# Side-chain changes in a minibinder against a DUF4913 protein

The target is a DUF4913 domain-containing protein, and the binder is a 77-residue helical miniprotein.

Target sequence: MTTDTAAGTPGRTWEREAKRENPPPPAPEEPAPPKFILYLEGPEYADTLRRLTLWTHHVLLPVYGREVTSTAPWCGRWWEHPEAVAQLHGLWLAWGDMTGPGSEAIGPANWHRDYLGPVMSALRDPQGPFAGCKPGAHRAKEAPPVDILDPFGPPPGAPPPAG

Starting binder: NPRAKRLRKELRNREATYEVMSEMYEDEIEELEEEAGDDDGEGKKRVKAAKAEFKEQKEDMKRKIKGLKEMLAEEEQ

The predicted pose of the binder on its target:
């Protein structure tokens, strides 16, 4: 692997810690699997996002990044797109399962076929989450509107439920 | 208030993200400076460009955090 764990350049004491953080996402030590980032909040979210960002910037993009065009967009501020964060976190979790310690020899080929290809195709779709973003020019997306936020909850005008 | 709850979660996430990205920016700047050396004009140029980019990104994150705080204050009235 040509990509290093340190955030783009080597350091001192953190070189050893960054290398531990840059390898595939931590293989479970037989505890519960890592939580998907959309369930996280606060410090757990930030730690996961930092680790995902290190992997994305030092492993994924240097190896698999392609030229940015209007028909294959990529946002340099991808972390501002919730869909991209979610898709890349799922891709990274699959990376750990398919290529990490204890995985089968065919795991990397399957990862490319089953996860990398579809995820990058979805993200770089001209109508996908990065549509309208250009190098150096992030464009946030708005969620589609919903007519009623809680259509199956208490009727309008009812007292709010506790908690 | 379900909307206030969602806004508080997003605010907490963006504040934590600001901290994380600020640390990454500082680490990357330090490493670029170590690579540049004293007489490496191209290396110093890369350091200056990275500092400008990271400053802009941090300011944008602060603006989003400020906007969320204002929305949350209005919602909790």
């Amino acid at each position: 692997m040509t990509t290093d764990t340190a955030a783009g350049t080597p350091g001192r004491t953190w070189e050893r810690e960054a290398k531990r953080e840059n390898p595939p996402p931590p293989a479970p030590e037989e505890p519960a699997p890592p939580k998907f980032i959309l369930y996280l909040e606060g410090p757990e979210y930030a730690d996961t996002l930092r680790r995902l960002t290190l992997w994305t910037h030092h492993v994924l993009l240097p190896v698999y990044g392609r030229e940015v065009t209007s028909t294959a967009p990529w946002c340099g501020r991808w972390w501002e797109h919730p869909e991209a964060v979610a898709q890349l976190h799922g891709l990274w979790l699959a990376w750990g399962d398919m290529t990490g310690p204890g995985s089968e020899a065919i795991g990397p080929a399957n990862w490319h076929r089953d996860y990398l290809g579809p995820v990058m195709s979805a993200l770089r779709d001209p109508q996908g989450p990065f549509a309208g973003c250009k190098p150096g020019a992030h464009r946030a997306k708005e969620a589609p509107p919903v007519d009623i936020l809680d259509p199956f909850g208490p009727p309008p005008g009812a007292p709010p439920p506790a908690g | 208030n379900p909307r206030a709850k969602r806004l508080r979660k997003e605010l907490r996430n963006r504040e934590a993200t600001y901290e994380v990205m600020s640390e990454m920016y500082e680490d990357e700047i330090e490493e670029l400076e170590e690579e540049a050396g004293d007489d490496d004009g191209e290396g110093k140029k890369r350091v200056k460009a990275a500092k400008a980019e990271f400053k802009e990104q941090k300011e944008d994150m602060k603006r989003k955090i400020k906007g969320l705080k204002e929305m949350l204050a209005e919602e909790e009235q």

The site runs from a target loop containing E41 and G42, across a helical surface including Y45, A46, L49, R50 and L54, to R77, W79 and E80. In the binder's first helix, K9, R12, N13 and A16 meet the loop, T17, V20 and M24 cover the helical surface, and R14 pairs with target E80. In its second helix, Q57 rests on target W79, while D60 and K64 form salt bridges with target R77 and E80, respectively.

All structures and binding effects here are computed, not measured. Each round modifies the reference, the best design so far.

Round 1. E30→D + K64→G is predicted to weaken binding, and the variant has no reliable placement on the target. Binder E30 has no stable contact to lose, but glycine at 64 removes the charge that pairs with target E80 and may loosen the second helix. The two effects are not separated.

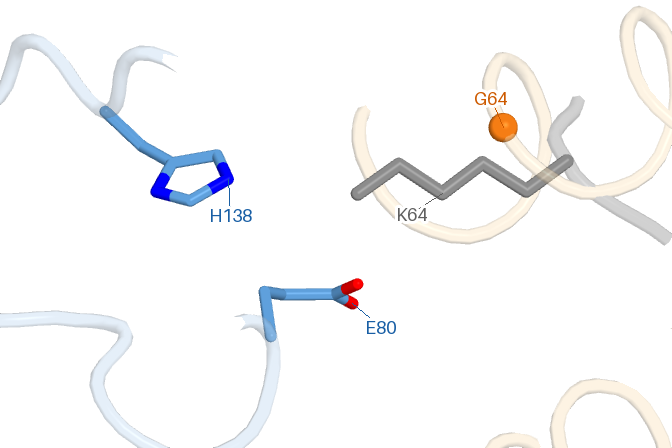
K64→G near target E80 and H138, with the old side chain in gray, the new residue in orange and the target in blue. In every panel, a dashed line is a polar contact in that particular model; the description keeps to bonds found in a majority of the models.

Round 2. Adding N13→S + D60→L should make modelled binding weaker. In the reference, binder N13 lies against target E41 and Y45 and hydrogen-bonds to the G42 backbone. Serine may be too short to do the same, and leucine at 60 cannot form the salt bridge to target R77. The variant's bound position is uncertain.

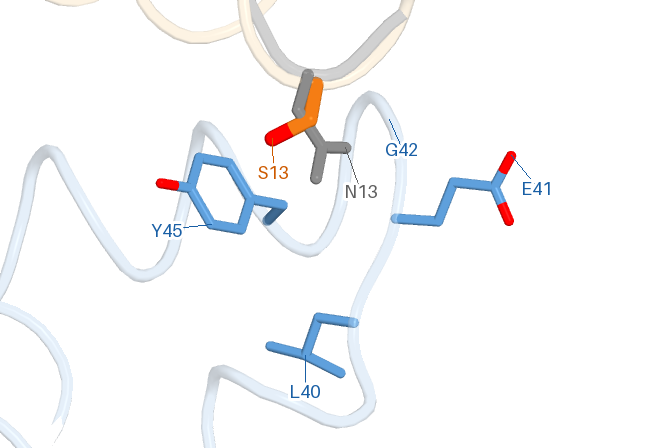
N13→S, overlaid on the earlier design's pose, with target L40, E41, G42 and Y45.

Round 3. Introducing R6→M + R12→K leaves predicted affinity about the same, so the reference stands. The binder shifts, and its M6 only grazes target L149. Binder K12 lies against target E41 and G42 but lacks the salt bridge that arginine makes to E41.

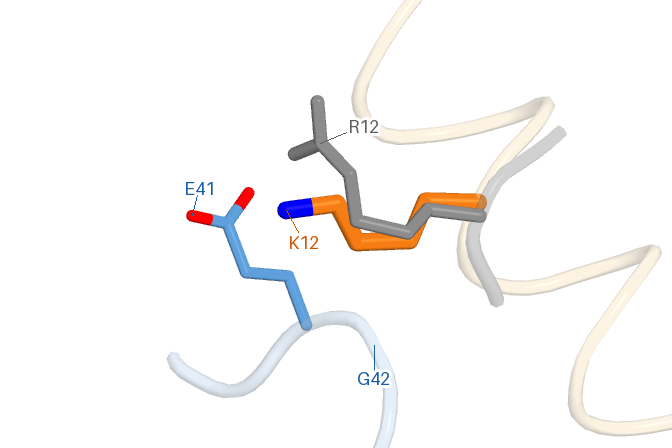
R12→K beside target E41 and G42.

Round 4. The expectation is that N13→S + M21→Y weakens binding. No dependable complex emerges. Serine again shortens a side chain that reaches the target loop, while tyrosine puts a bulky ring with a polar tip where binder M21 lightly contacts target T53 and W79. Either could be responsible.

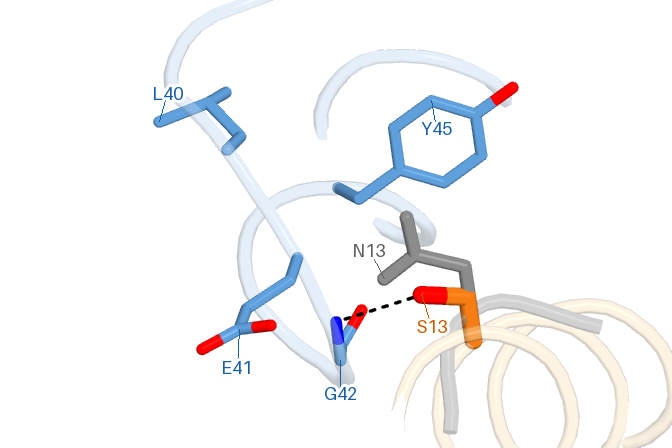
N13→S beside target L40, E41, G42 and Y45.

Round 5. Adding P2→L + M21→F + Q57→F should make computed binding much tighter, and all three enter the reference. The binder shifts, and F21 settles against target L49, R50 and W79, replacing methionine's marginal contacts. Position 57 gives up target W79 for a glancing contact with R77, and position 2 still has no stable partner. Fuller nonpolar packing at 21 is a plausible explanation, although that change is not tested alone.

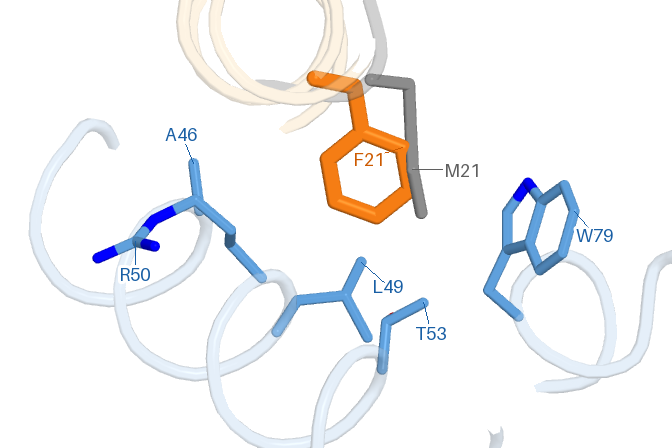
M21→F among target A46, L49, R50, T53 and W79.

Round 6. Introducing K9→G + D60→G greatly decreases predicted affinity and leaves the binding mode unresolved. The binder loses the lysine that leans on target E41 and the aspartate that pairs with target R77. A flexible glycine in each helix may also destabilize the fold.

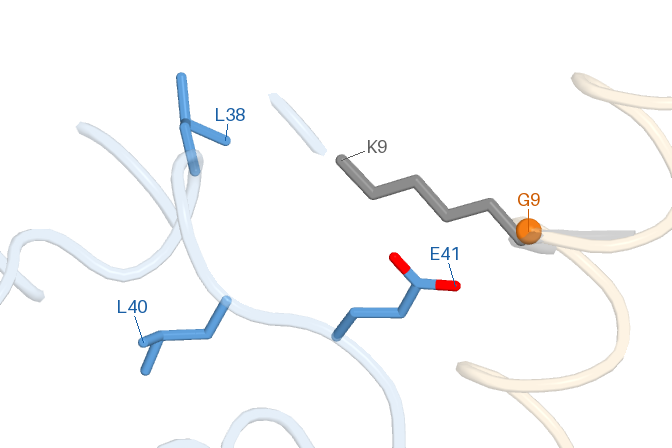
K9→G, overlaid on the earlier design's pose, with target L38, L40 and E41.

Round 7. M61→I alone is expected to weaken binding sharply. Binder M61 only brushes target E80, and isoleucine makes no lasting contact, a difference too small to explain the result. The β-branched side chain may fit poorly within the binder's second helix.

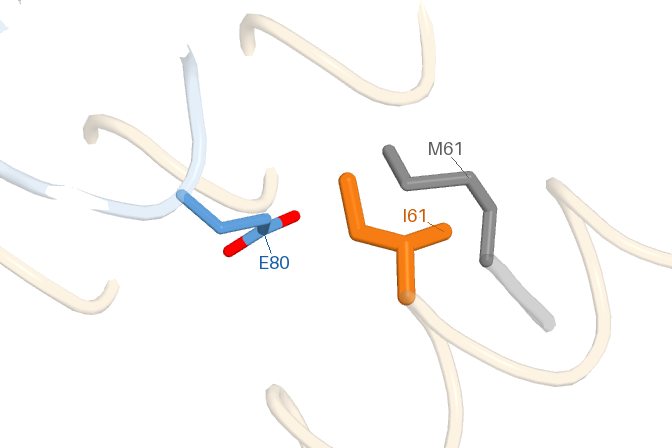
M61→I near target E80.

Round 8. With R12→E + N13→F, modelled binding should be much weaker. Binder E12 places a negative charge beside target E41, turning a salt bridge into a likely repulsion. F13 contacts target L40, E41 and Y45, but its ring cannot hydrogen-bond to the G42 backbone. Packing elsewhere rearranges, and a new salt bridge from binder E23 to target R50 evidently does not compensate.

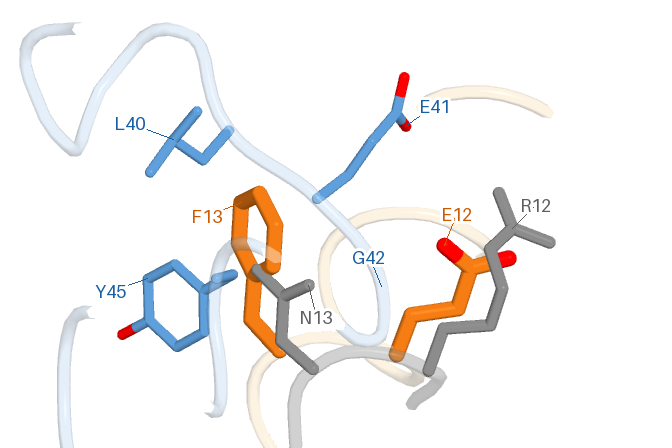
R12→E + N13→F beside target L40, E41, G42 and Y45.

Round 9. Introducing R12→K increases predicted affinity, and the change is carried forward. Unlike in round 3, the lysine keeps the salt bridge to target E41 while also packing against E41 and G42. The difference suggests that its value depends on the surrounding sequence and on how the binder sits.

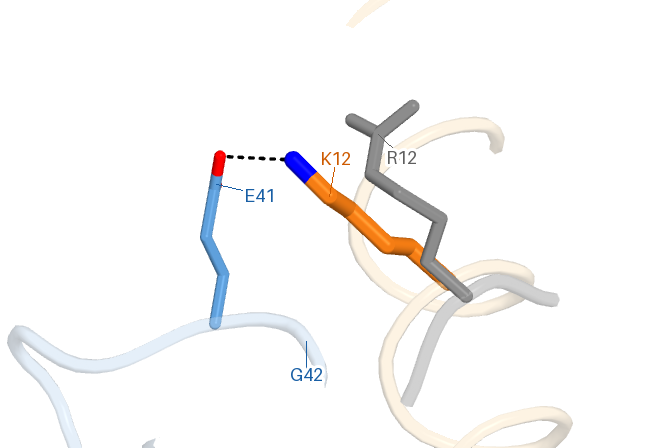
R12→K with target E41 and G42.

Round 10. The prediction is that A16→V + K64→Y weakens binding greatly, with no well-defined complex. Binder A16 sits against target G42 and P43, where valine may be too bulky. Tyrosine at 64 removes a positive charge near target R77 but also forfeits the salt bridge to E80.

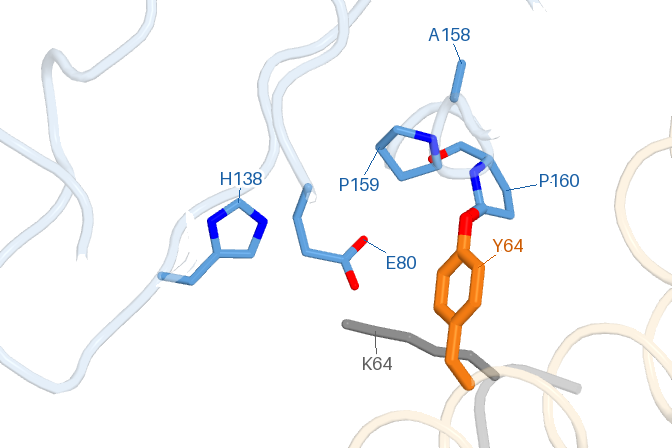
K64→Y with target E80, H138, A158, P159 and P160.

Round 11. Adding F21→M + M24→F should make computed binding tighter, and the pair joins the reference. The aromatic ring moves about one turn along the first helix, where F24 keeps methionine's contacts with target R50 and L54 and adds T53. The restored M21 fits against target L49, T53 and W79, and binder N13 gains a hydrogen bond to the target L40 backbone. This arrangement may seat the whole helix better.

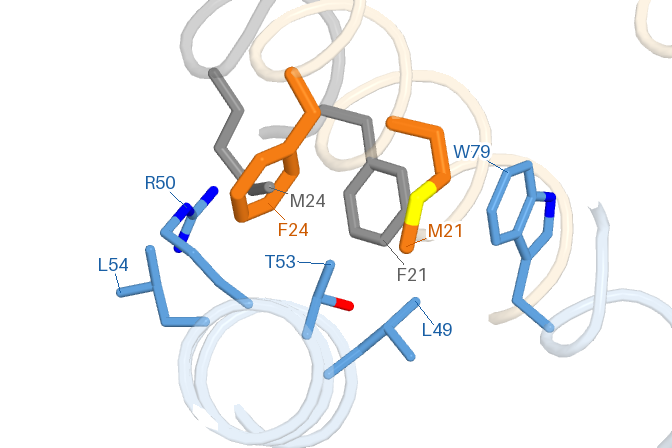
F21→M + M24→F against target L49, R50, T53, L54 and W79.

Round 12. Introducing L2→A + E23→R + F57→M lowers predicted affinity by a large margin. Reversing the charge at binder position 23 abolishes its salt bridge to target R50, and M57 lies against target R77 instead of W79. Position 2 loses only faint contacts, while binder K12 also loses its salt bridge to target E41. The two broken charge pairs probably contribute.

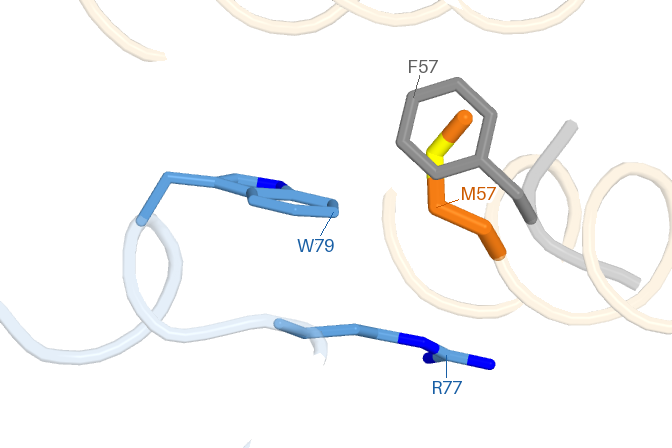
F57→M near target R77 and W79.

Round 13. L2→K + A16→P is expected to weaken binding severely. Binder K2 has no stable partner, and P16 still contacts target A46. However, binder K9 and N13 lose hydrogen bonds to the target backbone at L38 and L40, and binder T17 leaves target W79. Proline lacks the amide hydrogen that a helix needs, so distortion of the first helix is a likely cause.

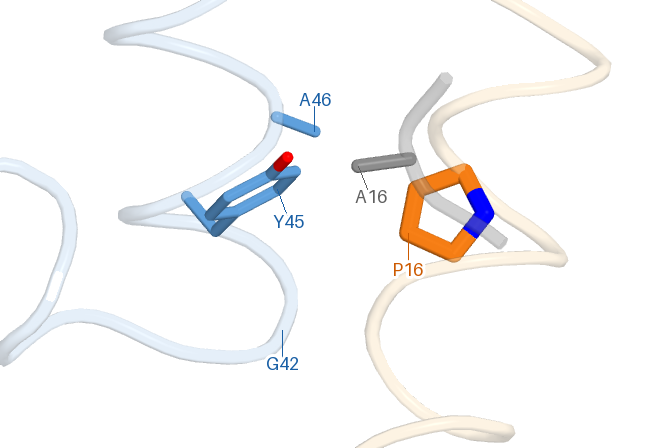
A16→P beside target G42, Y45 and A46.

Round 14. Adding N13→L + Y25→F + D60→E should make modelled binding weaker. Binder L13 retains contact with target Y45 but loses the backbone hydrogen bonds, and neighbouring K12 loses its salt bridge. F25 only skims target W79, on which tyrosine rests. E60 behaves much like aspartate, pairing with target R77 close to E80, which points toward the other two changes.

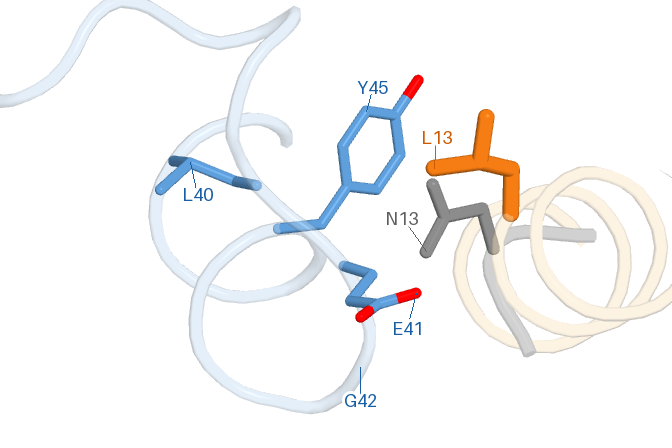
N13→L beside target L40, E41, G42 and Y45.

Round 15. Introducing E56→D + F57→W raises predicted affinity, giving a new reference. Binder D56 forms a salt bridge with target R77, which the longer glutamate hardly contacts. W57 trades target W79 for R77 and E80 and hydrogen-bonds to E80, as an indole NH can and a phenyl ring cannot. These gains appear to outweigh the loss of binder D60's bridge to R77 and binder T17's contact with W79.

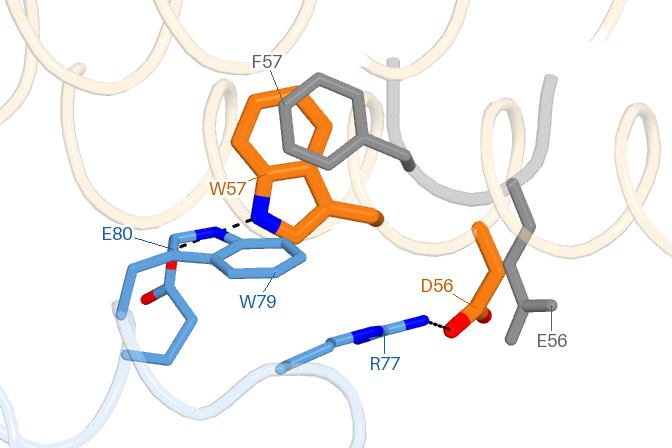
E56→D + F57→W with target R77, W79 and E80.

Round 16. N13→E + E53→N is predicted to weaken binding greatly. Binder E13 contacts only target Y45, cannot donate hydrogen bonds to the loop, and adds an acid in the vicinity of target E41. Binder N53 replaces a salt bridge to target R77 with a neutral hydrogen bond, and binder W57 loses its packing against E80. Both ends of the site seem to suffer.

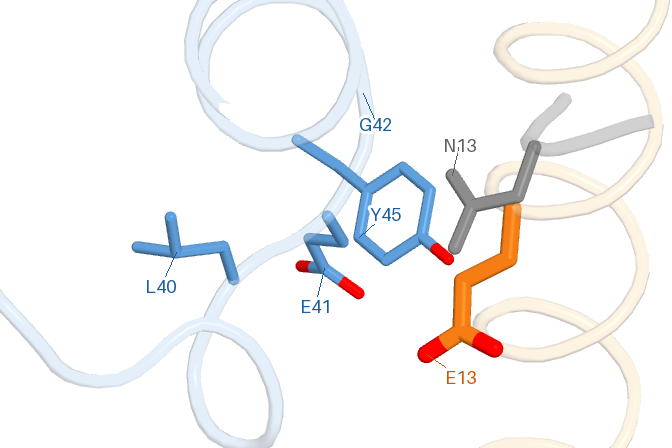
N13→E beside target L40, E41, G42 and Y45.

Round 17. Adding K12→R should leave computed binding about the same, and the reference keeps lysine. Both residues form the salt bridge to target E41. In this background, positive charge appears to matter more than which side chain supplies it.

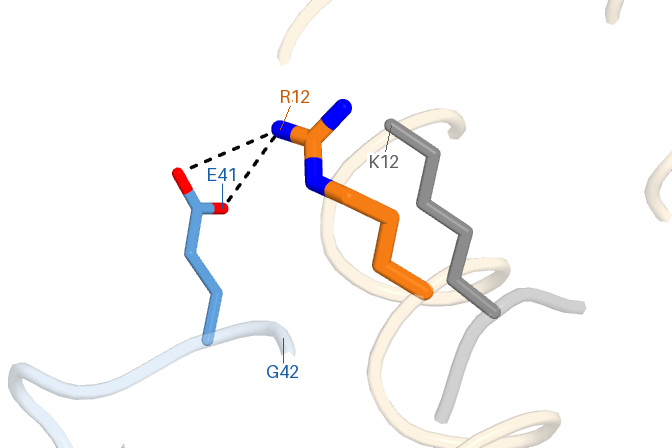
K12→R beside target E41 and G42.

Round 18. Introducing R14→Y + E23→S decreases predicted affinity. The first helix loses salt bridges to target E80 and R50, respectively, and neither replacement finds a lasting contact. Binder W57 also stops packing against E80. Binder D60 regains its bridge to target R77, apparently without making up the deficit.

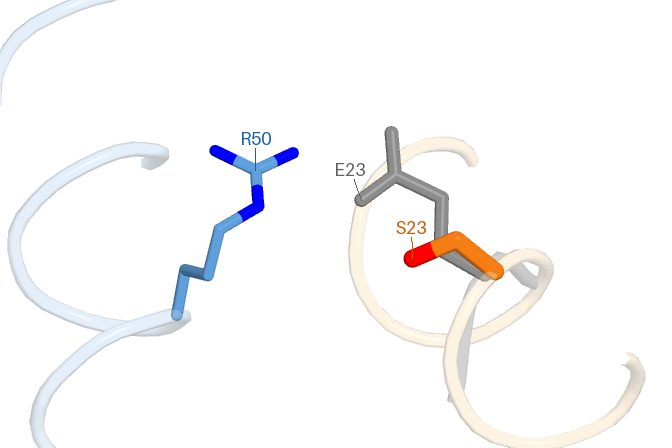
E23→S near target R50.

Round 19. The expectation is that K9→S + M21→L weakens binding greatly, and the variant cannot be placed with confidence. Serine is probably too short to reproduce binder K9's hydrogen bond to the target L38 backbone or its contact with E41. Branched leucine may fit among target L49, T53 and W79 less readily than flexible methionine.

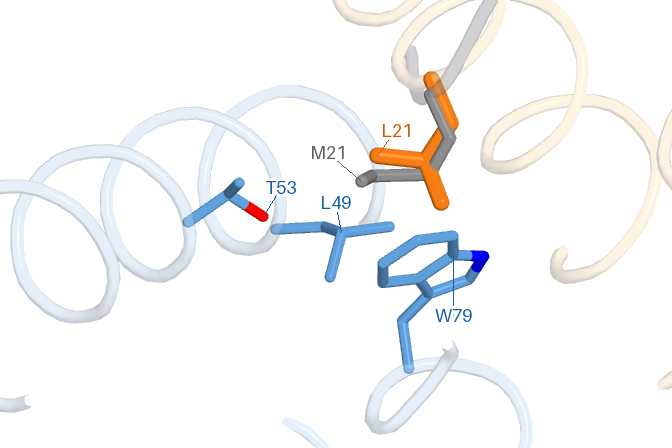
M21→L, overlaid on the earlier design's pose, with target L49, T53 and W79.

The best design is the reference from round 15, which has a confidently modelled interface and is predicted to bind far better than the start. Its net changes are P2→L + R12→K + M24→F + E56→D + Q57→W.

Final binder: NLRAKRLRKELKNREATYEVMSEFYEDEIEELEEEAGDDDGEGKKRVKAAKAEFKDWKEDMKRKIKGLKEMLAEEEQ

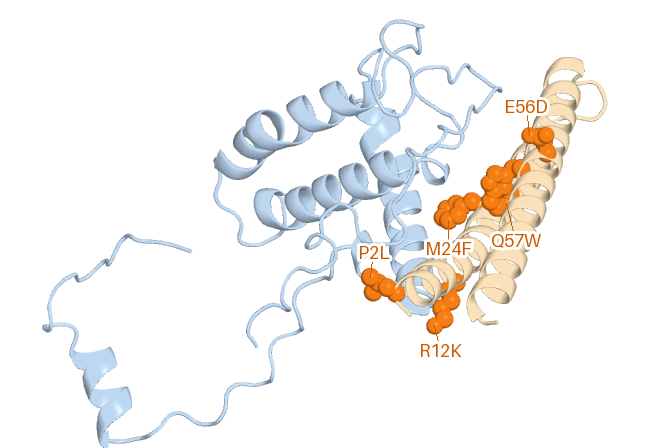
The final complex, with the target in pale blue, the binder in pale orange and side chains that differ from the start as orange spheres.

At the target loop, the predictions favor hydrogen-bond donors and positive charge. Binder K9 reaches the target L38 backbone, N13 bonds to the backbone of L40 and G42, and lysine or arginine at 12 pairs with E41. Every variant lacking N13 fares worse, although each also carries another change.

Along the target helix, they favor a small alanine at binder position 16 and close packing from T17, V20, M21 and F24, with binder Y25 against target W79. Around this patch, charges are complementary: binder E23 faces target R50, binder E53 and D56 face R77, and binder R14 and K64 face E80. Binder W57 adds a large ring that can also donate a hydrogen bond to E80.

The predictions disfavor designs that reverse the charge at binder position 12 or 23, strip away salt bridges without replacement, or put glycine or proline into the helices, though this evidence comes from combined changes. They also favor keeping binder M61, where isoleucine alone is costly despite little direct contact with the target.